# Shaping a nanobody against RidA

The target is the enamine deaminase RidA from Actinomycetes: MGVELVRGVKLSDVAEYAYASAVRGVVFTAGACPLDEEGRTVAVGDYVGQARQVMANLEVALRAAGSSLDGVAKTTVYVRSSEQADLVAVWKVVRAAFGGHDAPSTLLGVAALGYDDQLVEVEAVAVRH

The starting binder is a 120-residue nanobody: EVQLVESGGGLVQAGGSLRLSCAASGFTVSDKDMTWYRQAPGKEREWVAAIFKGDVKIYADSVKGRFTISRDNSKNTVYLQMNSLKPEDTAVYYCNVHLITEKGYVKEYWGQGTQVTVSS

The predicted pose of the binder on its target:
Amino acid sequence: MGVELVRGVKLSDVAEYAYASAVRGVVFTAGACPLDEEGRTVAVGDYVGQARQVMANLEVALRAAGSSLDGVAKTTVYVRSSEQADLVAVWKVVRAAFGGHDAPSTLLGVAALGYDDQLVEVEAVAVRH
Amino acid sequence: EVQLVESGGGLVQAGGSLRLSCAASGFTVSDKDMTWYRQAPGKEREWVAAIFKGDVKIYADSVKGRFTISRDNSKNTVYLQMNSLKPEDTAVYYCNVHLITEKGYVKEYWGQGTQVTVSS
């Protein structure tokens, strides 16, 4: 069994990539971006608001792939900022979304992200249930 | 139907206090990320305070130490206690939630807002 690209995900259709893939029960998500169902960046200028949208979108992609936030083995969190306070604010949102599931994570400030006005992106590696 | 209804705004003198309420219906607040925003005239809407699963709370620097977010699950309501109010806190205050609908889409919901006016 090769790589399965997950389709039919209930997120915007502007993405030029699958929102998740799976191989041998391991799920890889695309970086979840702070887009609404029409593909527009929400909460412009608002790190916390974008992080909230990103985590909601990540959960949708994980569930479509047969996983959930509880199945996440690793996250990588990208924040467009050089200010540690912005990274911390985003981290609080991400950490809170996982509740008691404190999977390993990497938190990075970056110079730019791929969508217009994008401040936050989170990608995950997970296991299927 | 999902609804958020803010109340508790009003006119208050600087240094005073107000408690805002956000009553929710159509979902339970107990495990949701709920956020208070505000918008002053001529300014962009800005986040003020958020409460997350497990009652983890964060605050904007401008209100830290003066505002407290909380929730009462038995009343399905989120609160914003605002102390030591300043004229620059004058704004319409909104509460906000993201939910995954039964069809699986993420949808954002806003209340109508409640006006807070702080006079010197």
């Amino acid at each position: 069994m090769g790589v399965e690209l997950v389709r039919g995900v209930k997120l915007s259709d502007v993405a030029e990539y699958a929102y998740a893939s799976a191989v041998r029960g391991v799920v890889f998500t695309a970086g979840a971006c702070p887009l609404d169902e029409e593909g527009r960046t929400v909460a412009v200028g608002d790190y916390v608001g974008q992080a909230r949208q990103v985590m909601a979108n990540l959960e949708v992609a994980l569930r479509a792939a047969g996983s959930s936030l509880d199945g996440v083995a690793k996250t990588t969190v990208y924040v467009r900022s050089s200010e540690q306070a912005d990274l911390v604010a985003v981290w609080k949102v991400v950490r809170a979304a996982f509740g008691g599931h404190d999977a390993p994570s990497t938190l990075l400030g970056v110079a730019a992200l791929g969508y217009d006005d994008q401040l936050v992106e989170v990608e995950a590696v997970a296991v299927r249930h | 139907e999902v609804q958020l209804v803010e109340s508790g705004g009003g006119l208050v003198q600087a240094g005073g206090s107000l408690r805002l309420s956000c009553a929710a219906s159509g979902f339970t607040v107990s495990d949701k990320d709920m956020t208070w925003y505000r918008q002053a005239p001529g300014k962009e809407r800005e986040w003020v305070a958020a409460i997350f699963k497990g009652d983890v709370k964060i605050y904007a620097d401008s209100v830290k130490g003066r505002f407290t977010i909380s929730r009462d699950n038995s009343k399905n309501t989120v609160y914003l206690q605002m102390n030591s109010l300043k004229p620059e806190d004058t704004a319409v205050y909104y509460c906000n939630v993201h939910l995954i609908t039964e069809k699986g889409y993420v949808k954002e919901y806003w209340g109508q807002g409640t006006q807070v006016t702080v006079s010197s």

The site is mostly helical. Target Arg52 sits among hydrogen-bonding groups from the binder's CDR1 and CDR3 loops. CDR2 rests against target Lys92, Val93 and Ala96, while CDR3 extends across target Ala56 and Val60 to Lys10.

Numbering runs sequentially along each chain and follows no antibody scheme. All structures and binding changes here are computed predictions, not observations. Each candidate is compared with the baseline, the best design so far.

## CDR2 and the surroundings of target Arg52

Problem: Would Lys53Arg leave the nanobody binding any differently from the baseline?

Solution: Yes, more strongly, by prediction. In CDR2, lysine only grazes target Ala96 and Gly99. Arginine forms a salt bridge with target Asp70, hydrogen-bonds to the backbone of target Ala97 and Phe98, and lies against the latter. Its broad guanidinium group can serve several acceptors at once, which probably outweighs the hydrogen bonds that binder Asp33 and His98 lose to target Arg52. Arg53 joins the baseline.

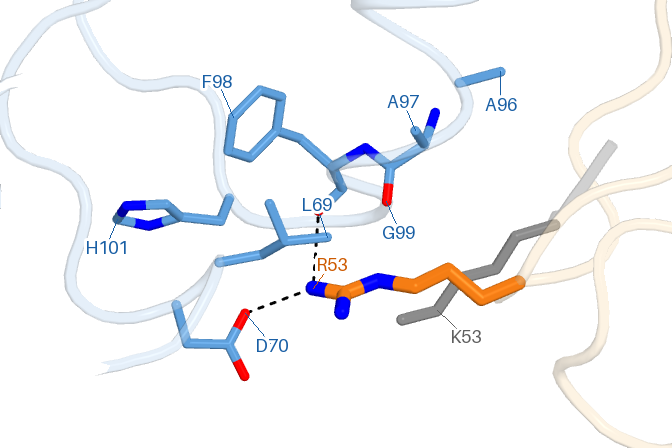
Lys53Arg near target Asp70, Ala97 and Phe98, with the old side chain gray, the new one orange and target residues blue. In every panel, a dashed line is a polar contact in that particular model; the description keeps to bonds found in a majority of the models.

Problem: Is Phe52Gln with Gly104Gln harmful or helpful?

Solution: Very harmful, the prediction suggests. Binder Phe52 covers target Val93, Ala96 and Ala97, while binder Gly104 skims target Lys10 and Val60. The candidate cannot be placed reliably, so its contacts are unknown. A polar amide may suit the nonpolar patch poorly, but either substitution could be responsible.

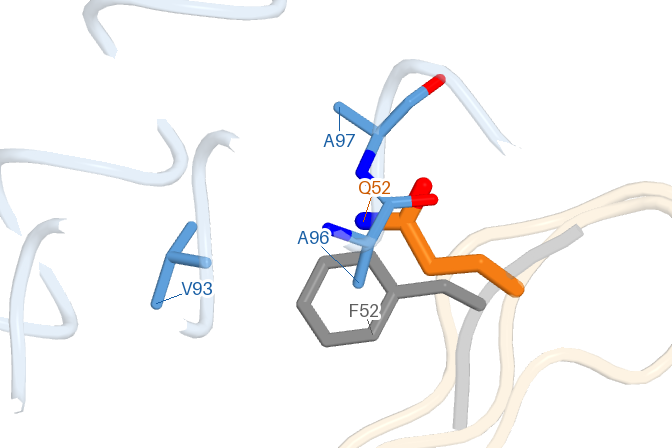
Phe52Gln beside target Val93, Ala96 and Ala97.

Problem: Up, down, or flat: binding after Asp33Trp and Phe52Tyr?

Solution: Predicted binding is far down. Binder Asp33, in CDR1, has only brushed target Arg52, and no dependable complex shows what the replacements do. Tryptophan adds bulk and removes a negative charge near that arginine, while tyrosine brings a hydroxyl to the nonpolar patch. Either might disturb the fit.

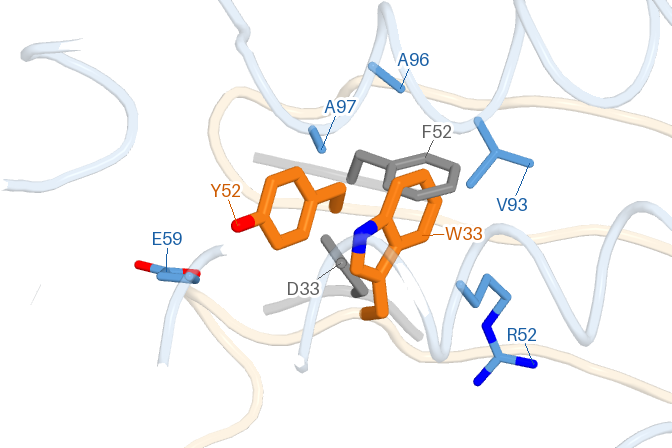
Phe52Tyr and Asp33Trp with target Arg52, Glu59, Val93 and Ala96.

Problem: The candidate with Asn96Glu and Val106Ser binds about as well as the baseline. True or false?

Solution: False; it is predicted to bind far worse. In the baseline's CDR3, Asn96 hydrogen-bonds to target Arg52 and Val106 rests on target Ala56. Glutamate could in principle pair with arginine, yet no convincing arrangement emerges. Its extra length, or the loss of valine's nonpolar surface, may be the cause.

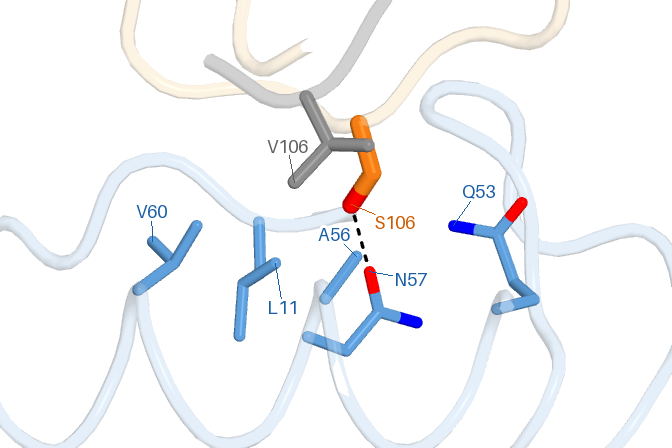
Val106Ser near target Gln53, Ala56 and Val60.

Problem: Would Asp33Phe with Ile58Leu change how the nanobody binds?

Solution: Yes, modelled binding is much weaker. Binder Phe33 lies against target Arg52 and makes a backbone hydrogen bond to it, and Leu58 keeps isoleucine's contact with target Lys92. However, binder Arg53 loses its hold on target Phe98, and binder Phe52 leaves target Ala97. A local gain seems to come at CDR2's expense.

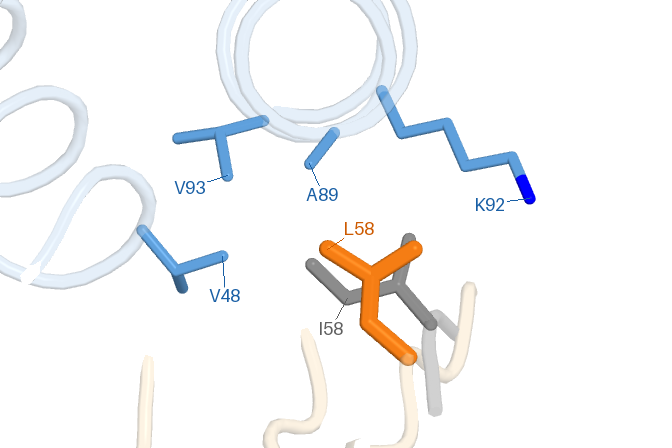
Ile58Leu among target Val48, Lys92 and Val93.

## CDR3 at the edge of the site

Problem: Is Gly104Leu with Lys107Arg harmful or helpful?

Solution: Helpful, according to the prediction. Where glycine hardly reached the target, Leu104 settles against target Arg63 and Ala64. Binder Lys107 had no lasting partner, but Arg107 forms a salt bridge with target Glu37. Both additions plausibly help, although their shares are unknown and contacts with target Ala97 and Gln53 are trimmed elsewhere. Both substitutions enter the baseline.

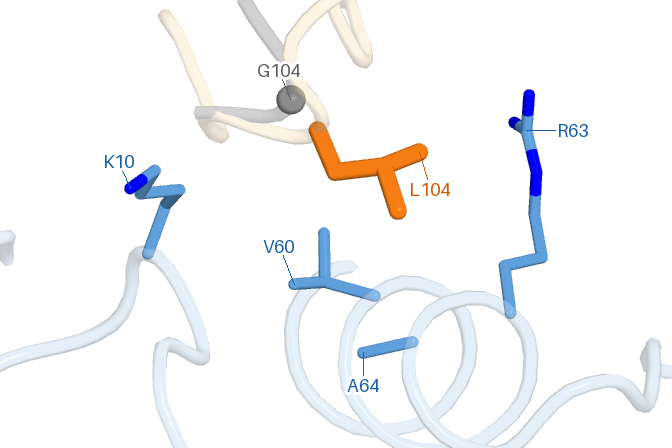
Gly104Leu with target Lys10, Val60, Arg63 and Ala64.

## The helical face, from target Arg52 to Ala96

Problem: Up, down, or flat: binding after Arg53Leu and Asn96Trp?

Solution: Sharply down, as computed. No trustworthy structure results, but leucine cannot reproduce arginine's salt bridge to target Asp70 or its hydrogen bonds to the target backbone. Tryptophan, meanwhile, replaces a small polar partner of target Arg52 with a large ring. Either loss could matter.

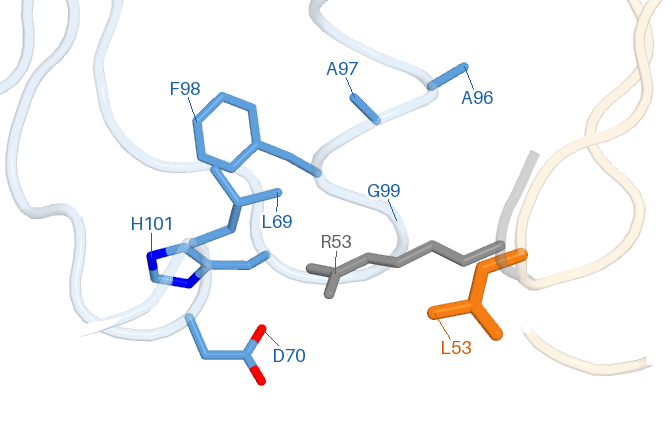
Arg53Leu near target Asp70, Ala97 and Phe98.

Problem: The candidate with Ile58Leu alone and the baseline bind about equally. True or false?

Solution: True, about equally in the prediction. Leucine still meets target Lys92 and also reaches Val93, while binder His98 trades packing against target Gln53 for hydrogen bonds to it and target Arg52. This tolerance points to Asp33Phe as the likelier trouble in the earlier pair, though the baseline has since changed. Ile58 stays.

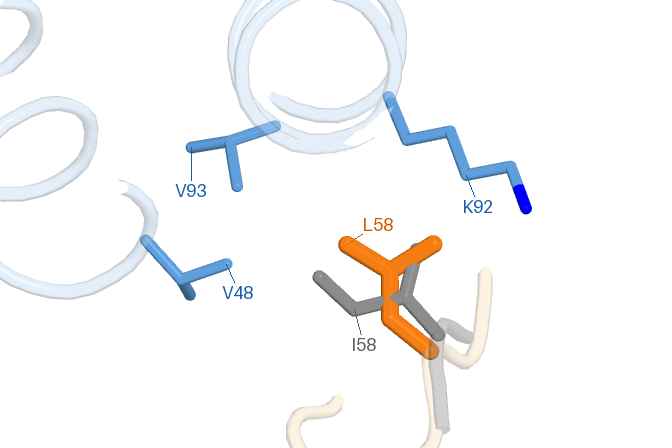
Ile58Leu beside target Val48, Lys92 and Val93.

Problem: Would His98Leu leave binding any different from the baseline's?

Solution: Yes, it is expected to be far weaker. Binder His98, in CDR3, lies against target Arg52 and Gln53, and with leucine the model finds no reliable binding position. This single substitution suggests that these polar neighbours prefer a flat ring capable of hydrogen bonding to a branched hydrocarbon.

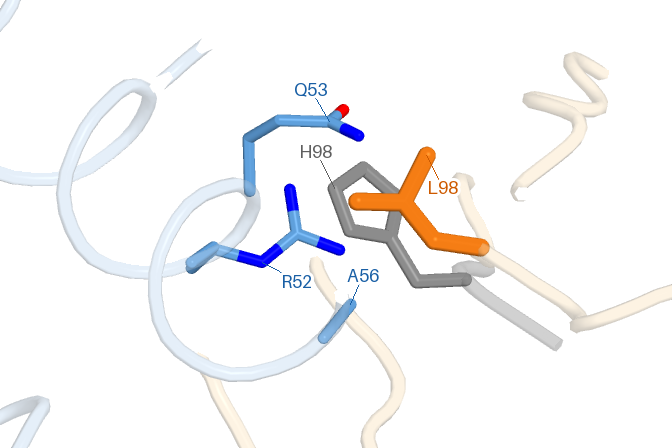
His98Leu, laid onto the baseline's pose, with target Arg52, Gln53 and Ala56.

Problem: Is Phe52Leu with Asn96Tyr harmful or helpful?

Solution: Very harmful, in the model. Binder Leu52 still touches target Val93 and Ala96 but lacks phenylalanine's contact with target Arg52. Binder Tyr96 finds no steady partner, and the hydrogen bonds from binder positions 96 and 35 to that arginine disappear. Binder Arg53 also loses its bridge to target Asp70. Disrupted polar contacts are a plausible cause, without singling out either substitution.

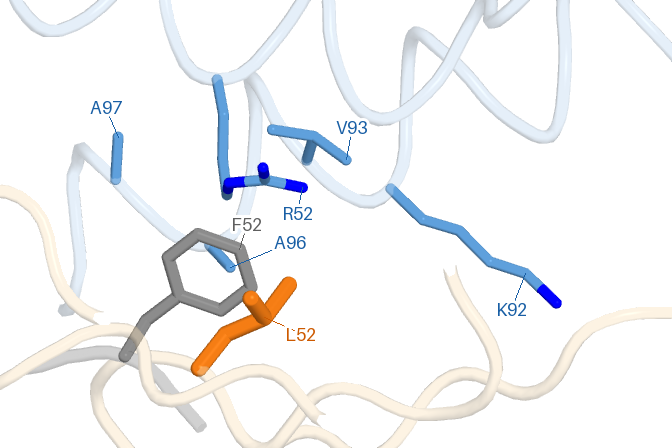
Phe52Leu among target Arg52, Val93 and Ala96.

Problem: Up, down, or flat: binding after Thr35Trp and Tyr105Trp?

Solution: Essentially flat, by prediction. Binder Trp35 gives up threonine's hydrogen bond to target Arg52 but stays against it and spreads onto target Val48 and Val93. Binder Trp105 leans on target Lys10 as tyrosine did. Binder Phe52, His98 and Val106 each shed some packing, so gains and losses may cancel. Neither substitution is kept.

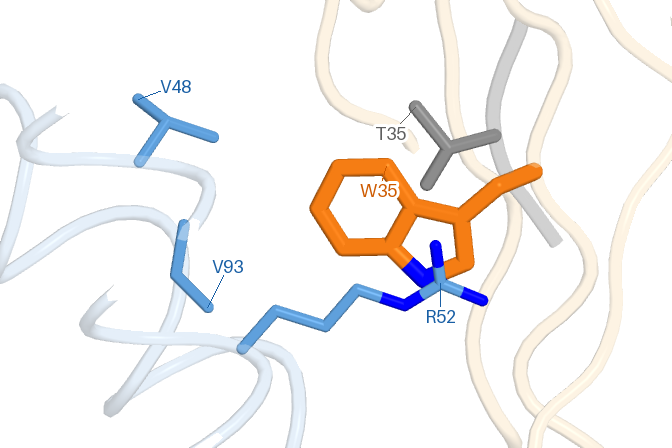
Thr35Trp with target Val48, Arg52 and Val93.

Problem: The candidate with His98Tyr and Glu108Ser binds about as well as the baseline. True or false?

Solution: False; it is predicted to bind better. Tyr98 keeps histidine's contacts with target Arg52 and Gln53, hydrogen-bonds to the latter and extends to target Ala56. Binder position 108 has no steady contact before or after. The larger polar ring is an attractive explanation, but removing glutamate's charge could also contribute. Both are carried forward.

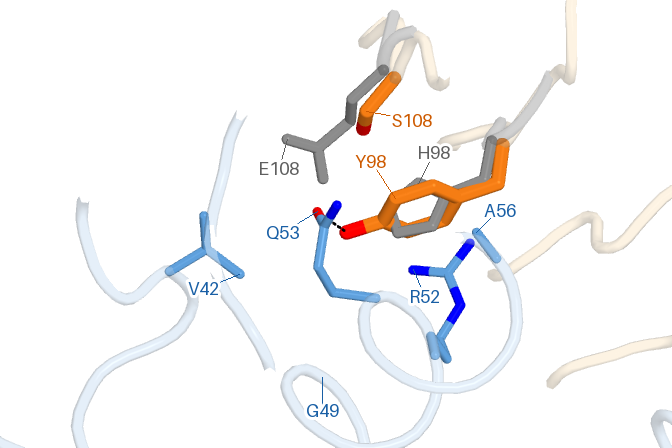
His98Tyr and Glu108Ser with target Arg52, Gln53 and Ala56.

## CDR2 and the neighbouring loops

Problem: Would Phe52Pro with Arg53His make the nanobody bind any differently?

Solution: Yes, much more weakly, as modelled. Proline retains target Ala96 but loses Val93. Histidine sits against target Ala96 and Gly99, giving up arginine's contacts with target Asp70, Ala97 and Phe98. It is probably too short, and too seldom charged, to replace the salt bridge, and proline may also constrain the loop.

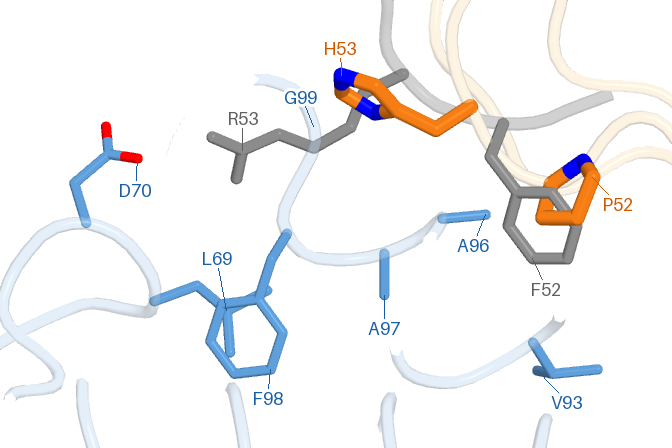
Arg53His and Phe52Pro near target Asp70, Val93, Ala96 and Gly99.

Problem: Is Ile58Ala with Tyr98Leu harmful or helpful?

Solution: Harmful, the computation suggests. Alanine scarcely reaches target Lys92, where isoleucine rested. Leu98 stays against target Arg52 and Gln53 but loses tyrosine's hydrogen bond and its reach to target Ala56. Despite some new contacts elsewhere, the salt bridges from binder Asp33 to target Arg52 and binder Arg53 to target Asp70 also vanish. Both smaller side chains may loosen the fit.

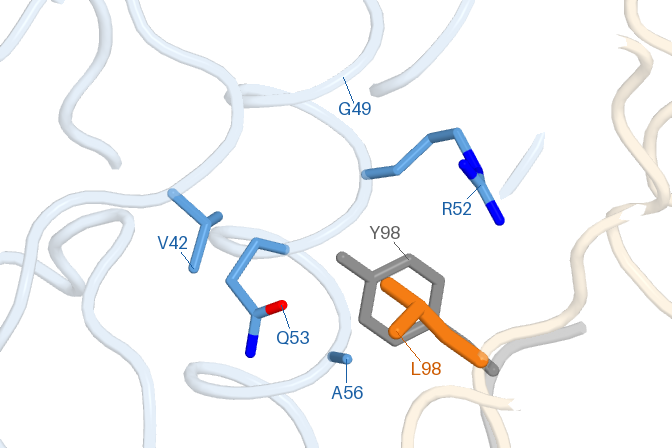
Tyr98Leu beside target Arg52, Gln53 and Ala56.

Problem: Up, down, or flat: binding after Asp33Asn and Ile58Ser?

Solution: Far down, in the prediction. The complex is too uncertain to read contacts from. Asparagine lacks the charge for aspartate's salt bridge with target Arg52, and serine offers little of isoleucine's nonpolar surface to target Lys92. Either could explain the drop.

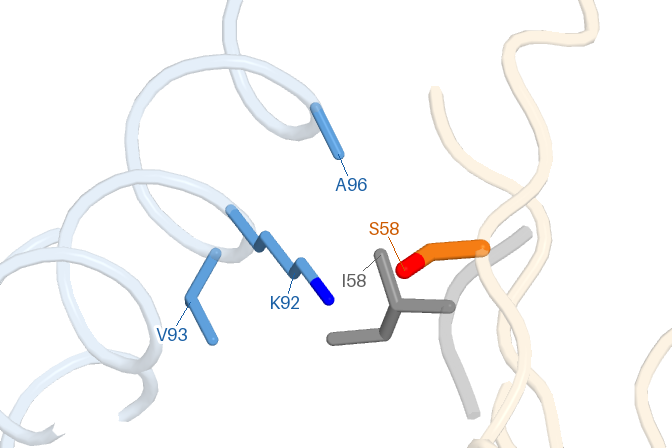
Ile58Ser near target Lys92, Val93 and Ala96.

## The whole interface

The best design carries Lys53Arg, His98Tyr, Gly104Leu, Lys107Arg and Glu108Ser. It is predicted to bind far better than the start, with a confidently modelled interface.

Its sequence is: EVQLVESGGGLVQAGGSLRLSCAASGFTVSDKDMTWYRQAPGKEREWVAAIFRGDVKIYADSVKGRFTISRDNSKNTVYLQMNSLKPEDTAVYYCNVYLITEKLYVRSYWGQGTQVTVSS

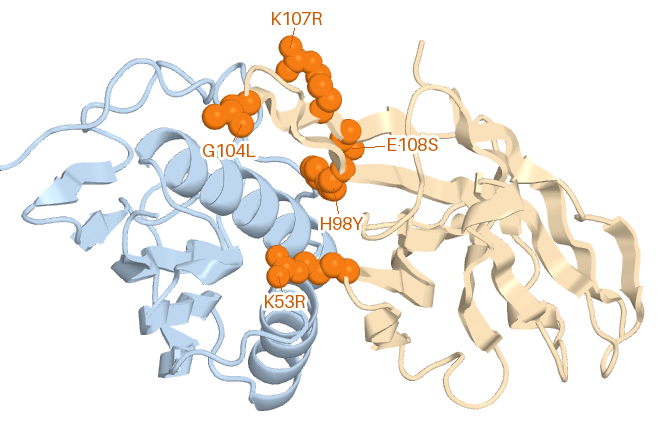
The final complex, with the target pale blue, the binder pale orange and side chains that differ from the start as orange spheres.

At the centre, the predictions favor compact polar partners for target Arg52: binder Asp33 supplies a salt bridge, while Thr35 and Asn96 hydrogen-bond to it alongside framework Tyr37. Binder position 98 does best with a polar aromatic ring, tyrosine spanning target Arg52, Gln53 and Ala56.

Around that centre, they favor arginine at binder position 53, reaching target Asp70, the only gain traced to a single substitution. Binder Arg107, facing target Glu37, and Leu104, against target Arg63 and Ala64, are favored as a pair. Nonpolar binder side chains complete the fit: Phe52 on target Val93 and Ala96, isoleucine or leucine at 58 along target Lys92, and Val106 on target Ala56 and Val60.

The predictions tolerate paired tryptophans at binder positions 35 and 105, without benefit, and argue against leucine at 98. They also discourage replacing binder Asp33, Phe52, Arg53 or Asn96, or shrinking Ile58 or Val106, though those warnings rest on paired substitutions.